# Substitutions in a minibinder against a DUF4102 domain-containing protein

The target is a DUF4102 domain-containing protein from Streptosporangiaceae.

Target sequence: MAMTHALTLPPGWIISSRLVPAWQIDADHLLEVEAAGRTDEGRIRWRYRLSRRRRTIFSGSDICSGVGAVLTPDELISAARTILHYLTLRPGDTDADYFDSYTRAQLEWRDRYAEELSIYAMDEWCGYCGGDHASPGCPART

Starting binder sequence: SIEELILLYIAVIIFYEANSDGDPEKDKKMQKLQDESIKAYAKYLETGDDKELVKKILNVFDFMVEIFGDEFIDFIKALL

All structures here are computed, so every effect on binding is a prediction rather than a measurement.

## Helix 1 and the binder's C-terminal end

The first mutant, Glu4 to Trp with Ala18 to Arg in helix 1, is predicted to leave the stability of the complex about unchanged. Glu4 only grazes target Met3, whereas Trp4 lies against target Leu7. Arg18 keeps the backbone hydrogen bond to target Arg38, and also meets target Ile44 and hydrogen-bonds to the Gly68 backbone. These additions bring no net benefit, and the starting design remains the parent sequence.

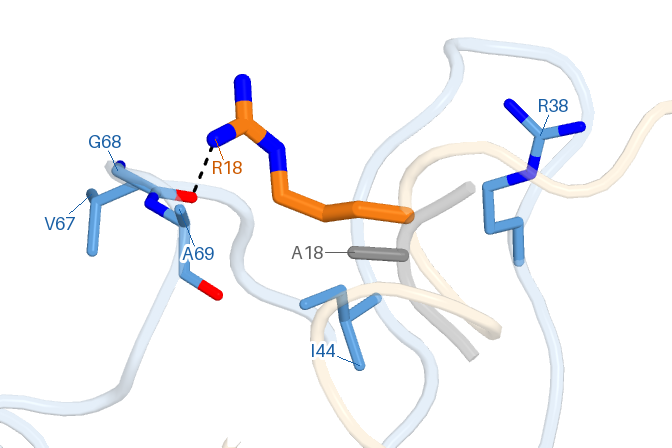
Ala18 to Arg near target Arg38, Ile44 and Gly68, with the old side chain in gray, the new one in orange and target residues in blue. In every panel, a dashed line is a polar contact in that particular model; the text counts only contacts that most of the models share.

Ile6 to Lys, also in helix 1, has little predicted effect and is not kept. Both side chains rest on target Ile15 and Leu19, so the hydrocarbon stem of lysine may stand in for isoleucine. Nearby, binder Leu7 gains contact with target Ile15 as binder Tyr41 loses it.

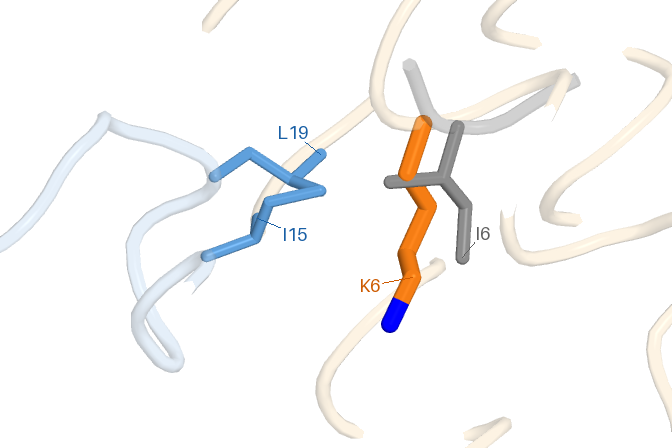
Ile6 to Lys beside target Ile15 and Leu19.

Combining Ala18 to Asp with Leu79 to Phe, in helix 4, is predicted to destabilize the complex severely. In the parent sequence, Ala18 bonds through its backbone to target Arg38 and Leu79 touches target Met3. The mutant has no reliable modeled placement, so contacts cannot show which substitution is responsible. Both are dropped.

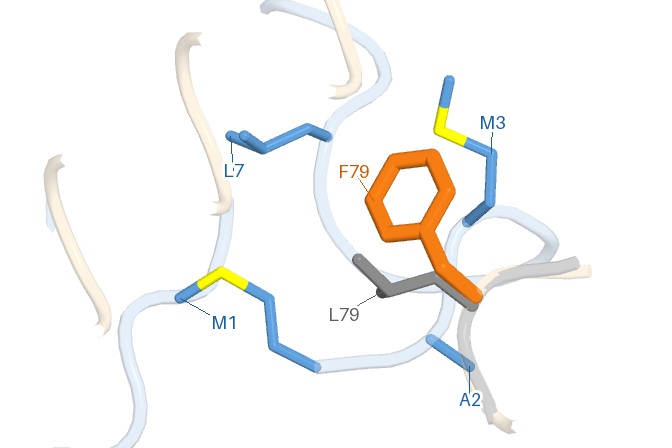
Leu79 to Phe, overlaid on the earlier design's pose, near target Met3 and Leu7.

Glu17 to Asp in helix 1, paired with Leu80 to Tyr at the C terminus, is predicted to destabilize the complex and is set aside. Asp17 still touches target Ala35 and Ala36, but it loses the glutamate's hydrogen bond to the Gly37 backbone and sits close to target Glu34. Repulsion between the acids may outweigh the contact that Tyr80, unlike Leu80, makes with target Met3.

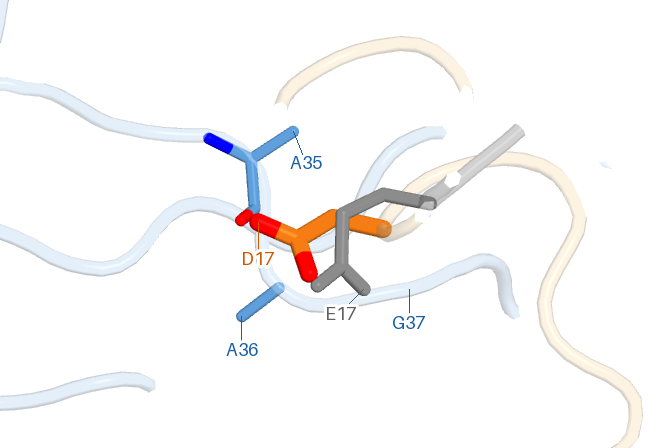
Glu17 to Asp beside target Ala35, Ala36 and Gly37.

Glu17 to Ala, together with Ala78 to Ser in helix 4, is predicted to stabilize the complex. Ala17 gives up the hydrogen bond and sits against target Ala35 and Gly37, while position 78 has no lasting target contact before or after. Binder Gln34 gains a hydrogen bond to target Glu34, and binder Leu79 meets target Leu7. Removing an acid near target Glu34 is a plausible explanation, although neither substitution is tested alone. This mutant becomes the parent sequence.

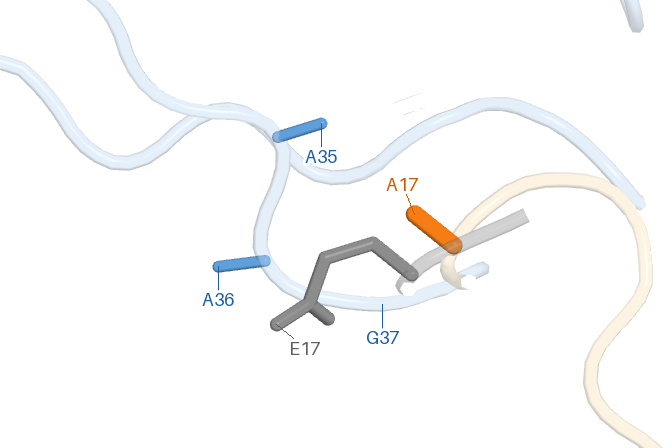
Glu17 to Ala beside target Ala35, Ala36 and Gly37.

The next mutant, Leu7 to Phe in helix 1 with Leu79 to Arg, is predicted to destabilize the complex. Phe7 extends the leucine's contact with target Leu9 to target Leu7 and Ile15, and Arg79 stays against target Leu7. The ring may crowd this nonpolar patch, or the charge may suit it poorly, but the contacts do not settle the matter. Neither substitution is retained.

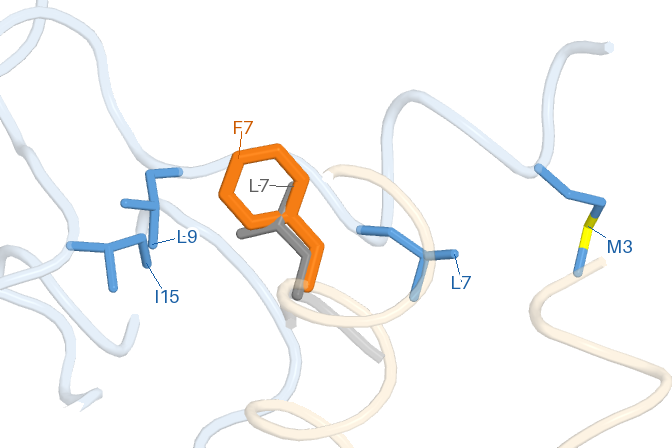
Leu7 to Phe among target Met3, Leu7, Leu9 and Ile15.

## The surface around target Arg18 and Leu19

Strong destabilization is predicted for Tyr9 to Asn in helix 1 with Ile38 to Tyr in helix 2. Tyr9 lies against target Leu19, which the shorter, polar asparagine scarcely reaches. Tyr38 keeps the isoleucine's contact with target Arg18, but the hydrogen bond from binder Gln34 to target Glu34 disappears. Uncovering Leu19 and adding bulk at position 38 could each contribute, and the mutant is discarded.

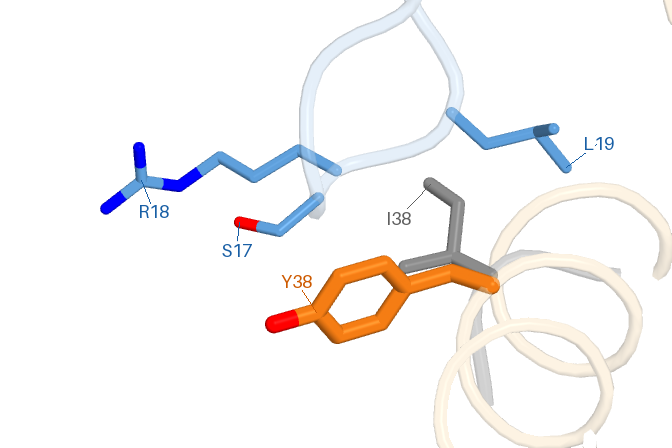
Ile38 to Tyr beside target Ser17, Arg18 and Leu19.

Gln31 to Glu in helix 2, with Leu53 to Phe in helix 3, leaves predicted stability much as it was. Glu31 loses the glutamine's hydrogen bond to target Arg47 and forms no salt bridge in its place. Phe53 presses on target Leu19, which Leu53 only brushes, while binder Ile10 and Tyr41 lose contact with target Ile15. Gains and losses may cancel, and the parent sequence stands.

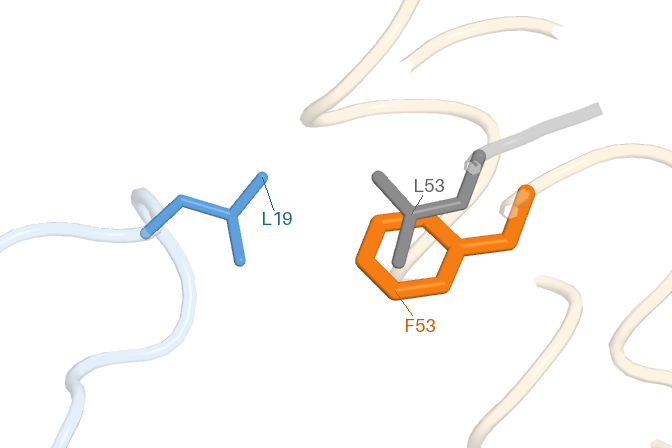
Leu53 to Phe beside target Leu19.

## Helix 1 opposite target Ala35 and Leu71

Ile14 to Phe, in the middle of helix 1, is predicted to stabilize the complex. Isoleucine touches target Ala35 and Leu71. The phenyl ring keeps both and also reaches Ile44 and Trp46 on the target's strands and Ala69 and Val70 in its loop. Binder Ile13 additionally settles against target Glu34. The larger, flat side chain probably fills a hydrophobic pocket that isoleucine leaves partly empty. The gain belongs to this single substitution, which joins the parent sequence.

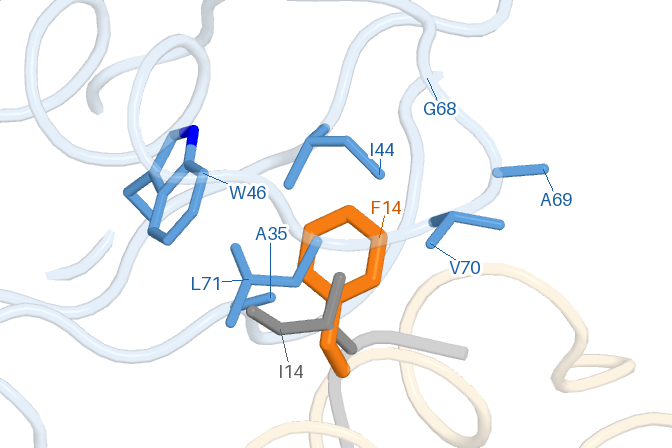
Ile14 to Phe among target Ala35, Ile44, Trp46, Ala69, Val70 and Leu71.

Returning Phe14 to Ile while changing Leu79 to Met is predicted to destabilize the complex. Ile14 holds only target Leu71, and binder Ile13 loses target Glu34. Where Leu79 grazes target Ala6, Met79 lies along target His5, Ala6 and Leu7 and forms backbone hydrogen bonds with His5 and Ala6. These apparently cannot make up for the vacated pocket, in line with the preceding mutant. Phe14 and Leu79 stay.

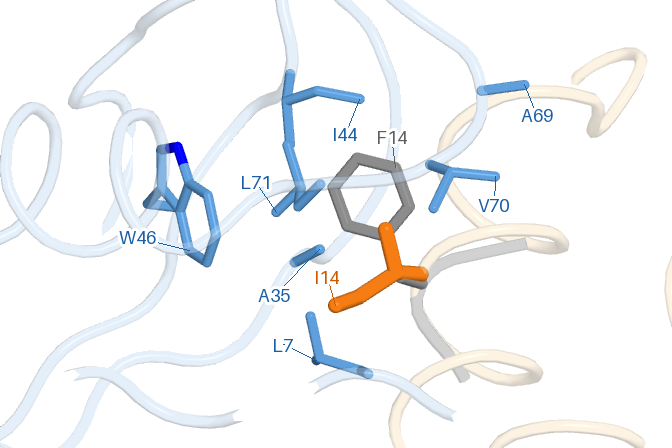
Phe14 to Ile near target Ala35, Ile44, Trp46, Ala69, Val70 and Leu71.

## The flanking strands and the target's N-terminal segment

Ile38 to Val with Leu79 to Val is predicted to be roughly neutral and is not adopted. Val38 preserves the contact with target Arg18, suggesting that a slightly smaller branched residue suffices. Val79 trades a glancing contact with target Ala6 for packing against target Leu7 and a backbone hydrogen bond to target Thr4.

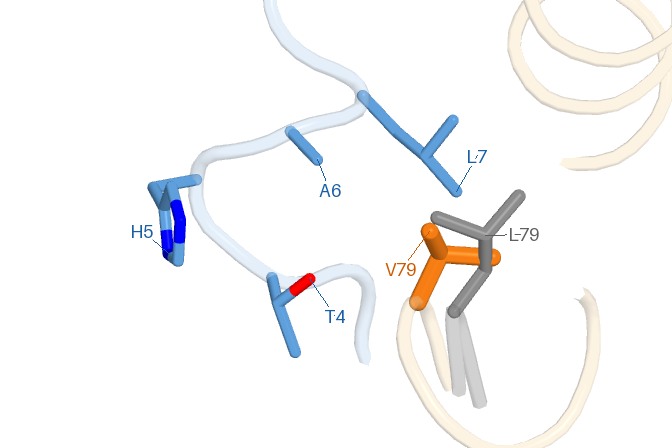
Leu79 to Val beside target Thr4, His5, Ala6 and Leu7.

Little change is predicted for Ile6 to Val with Ala17 to Tyr, and the parent sequence is kept. Val6 still rests on target Ile15 and Leu19, and Tyr17 touches target Ala35 and Ala36, as Ala17 does in the parent sequence. Since a large ring is accommodated, the absence of a negative charge may matter more than size at position 17.

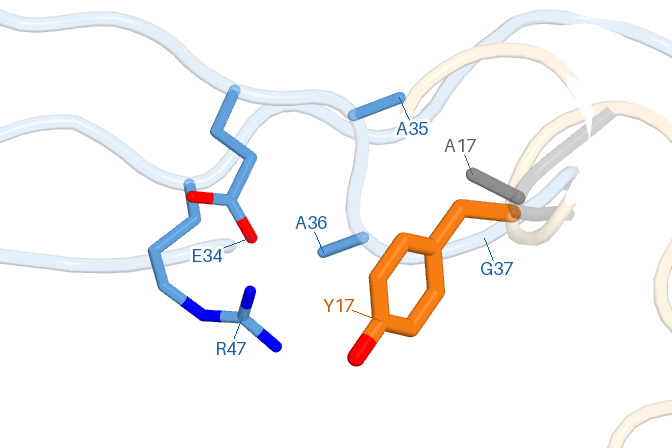
Ala17 to Tyr near target Glu34, Ala35, Ala36, Gly37 and Arg47.

Ser37 to Phe, in helix 2, is predicted to destabilize the complex greatly. Serine makes only marginal contact with target Leu19, and the mutant yields no trustworthy pose. There may be too little room for a ring between the binder's helices and Leu19, although no modeled contacts confirm this. Ser37 is retained.

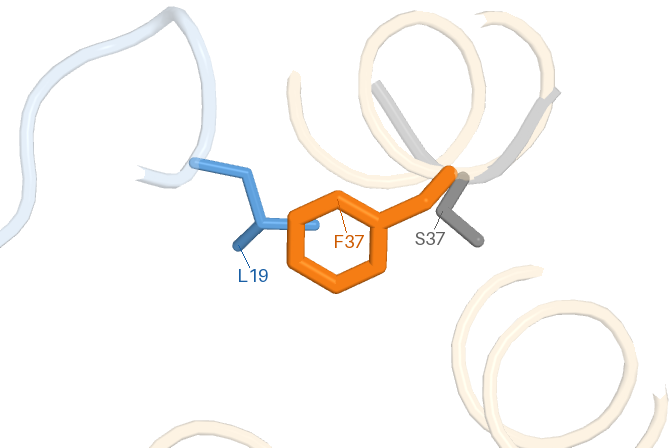
Ser37 to Phe, overlaid on the earlier design's pose, beside target Leu19.

Glu4 to Trp with Leu80 to Phe makes no appreciable difference to predicted stability. Trp4 touches target Met3, as Glu4 now does, and Phe80 just brushes target Ala2 where Leu80 has no steady partner. Both rings probably remain too exposed to contribute much, and neither is carried forward.

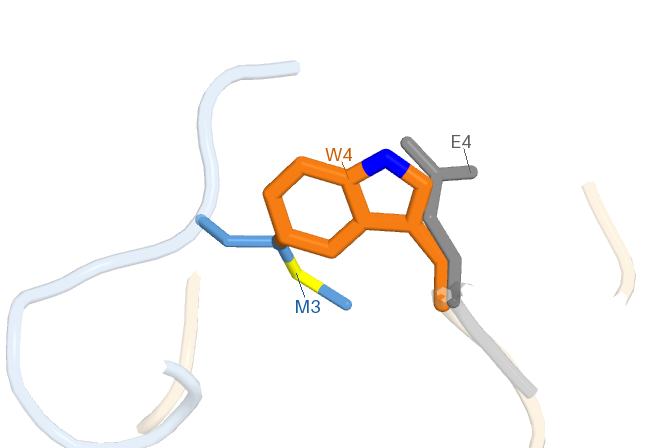
Glu4 to Trp beside target Met3.

For Glu4 to Tyr alone, the predicted effect is negligible. The contact moves from target Met3 to target Leu7, again suggesting that an aromatic residue gains little at this edge. Glu4 remains.

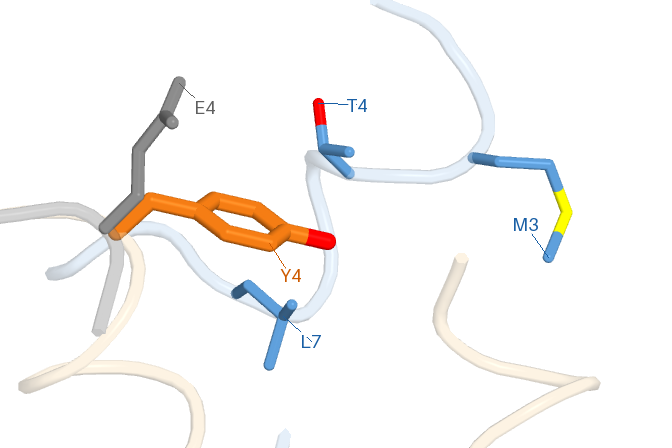
Glu4 to Tyr near target Met3, Thr4 and Leu7.

Glu4 to Leu with Ile6 to Trp is predicted to destabilize the complex sharply and is not kept. The parent sequence has Glu4 on target Met3 and Ile6 on target Ile15 and Leu19, but the mutant cannot be placed reliably. Because position 4 accepts other substitutions, crowding by the broad Trp6 ring is the likelier cause, though it is not isolated.

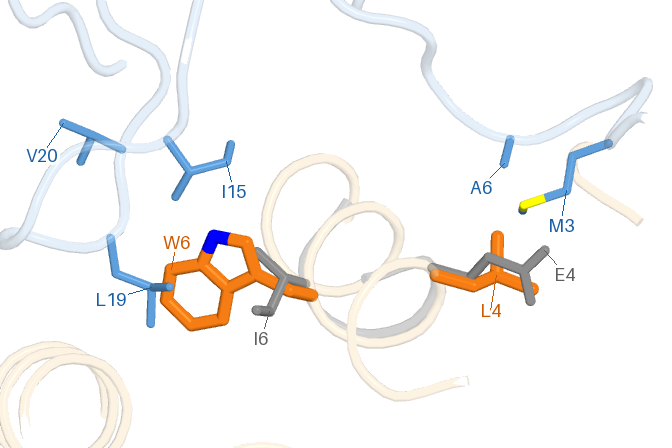
Ile6 to Trp and Glu4 to Leu, overlaid on the earlier design's pose, near target Met3, Ala6, Ile15, Leu19 and Val20.

## The complete interface

The best design carries Ile14 to Phe, Glu17 to Ala and Ala78 to Ser. It is predicted to form a far more stable complex than the starting design, and its interface is modeled with confidence.

Final binder sequence: SIEELILLYIAVIFFYAANSDGDPEKDKKMQKLQDESIKAYAKYLETGDDKELVKKILNVFDFMVEIFGDEFIDFIKSLL

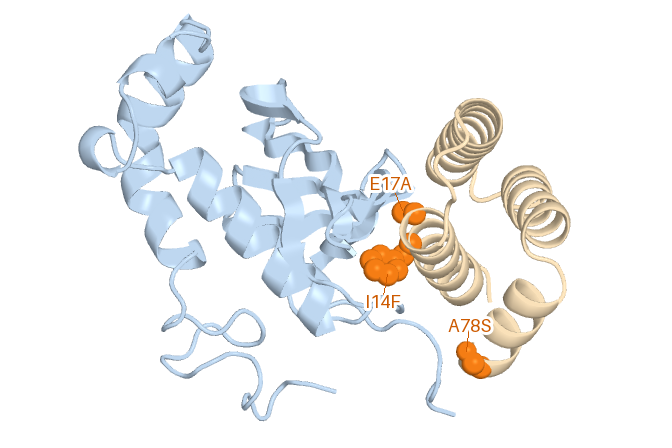
The final complex, with the target in pale blue, the binder in pale orange and the side chains that differ from the start as orange spheres.

The predictions favor a largely nonpolar helix 1, with phenylalanine at position 14 filling the pocket formed by target Ala35, Ile44, Trp46, Ala69, Val70 and Leu71. They also appear to favor an uncharged residue at position 17, near target Glu34. Binder Ile6, Tyr9, Ile10 and Tyr41 cover the patch around target Ile15 and Leu19, binder Leu7 meets target Leu7 and Leu9, and isoleucine or valine at position 38 rests on target Arg18. Hydrogen bonds from binder Gln34 to target Glu34 and from the binder's Ala18 backbone to target Arg38 accompany this packing.

The predictions argue most directly against a bulky ring at position 37 and a return to isoleucine at 14. Paired substitutions give less certain warnings against acids at 17 or 18, tryptophan at 6, phenylalanine at 7, asparagine at 9, tyrosine at 38, and phenylalanine or arginine at 79. Added contacts between the binder's ends and the target's N-terminal segment bring no evident predicted gain.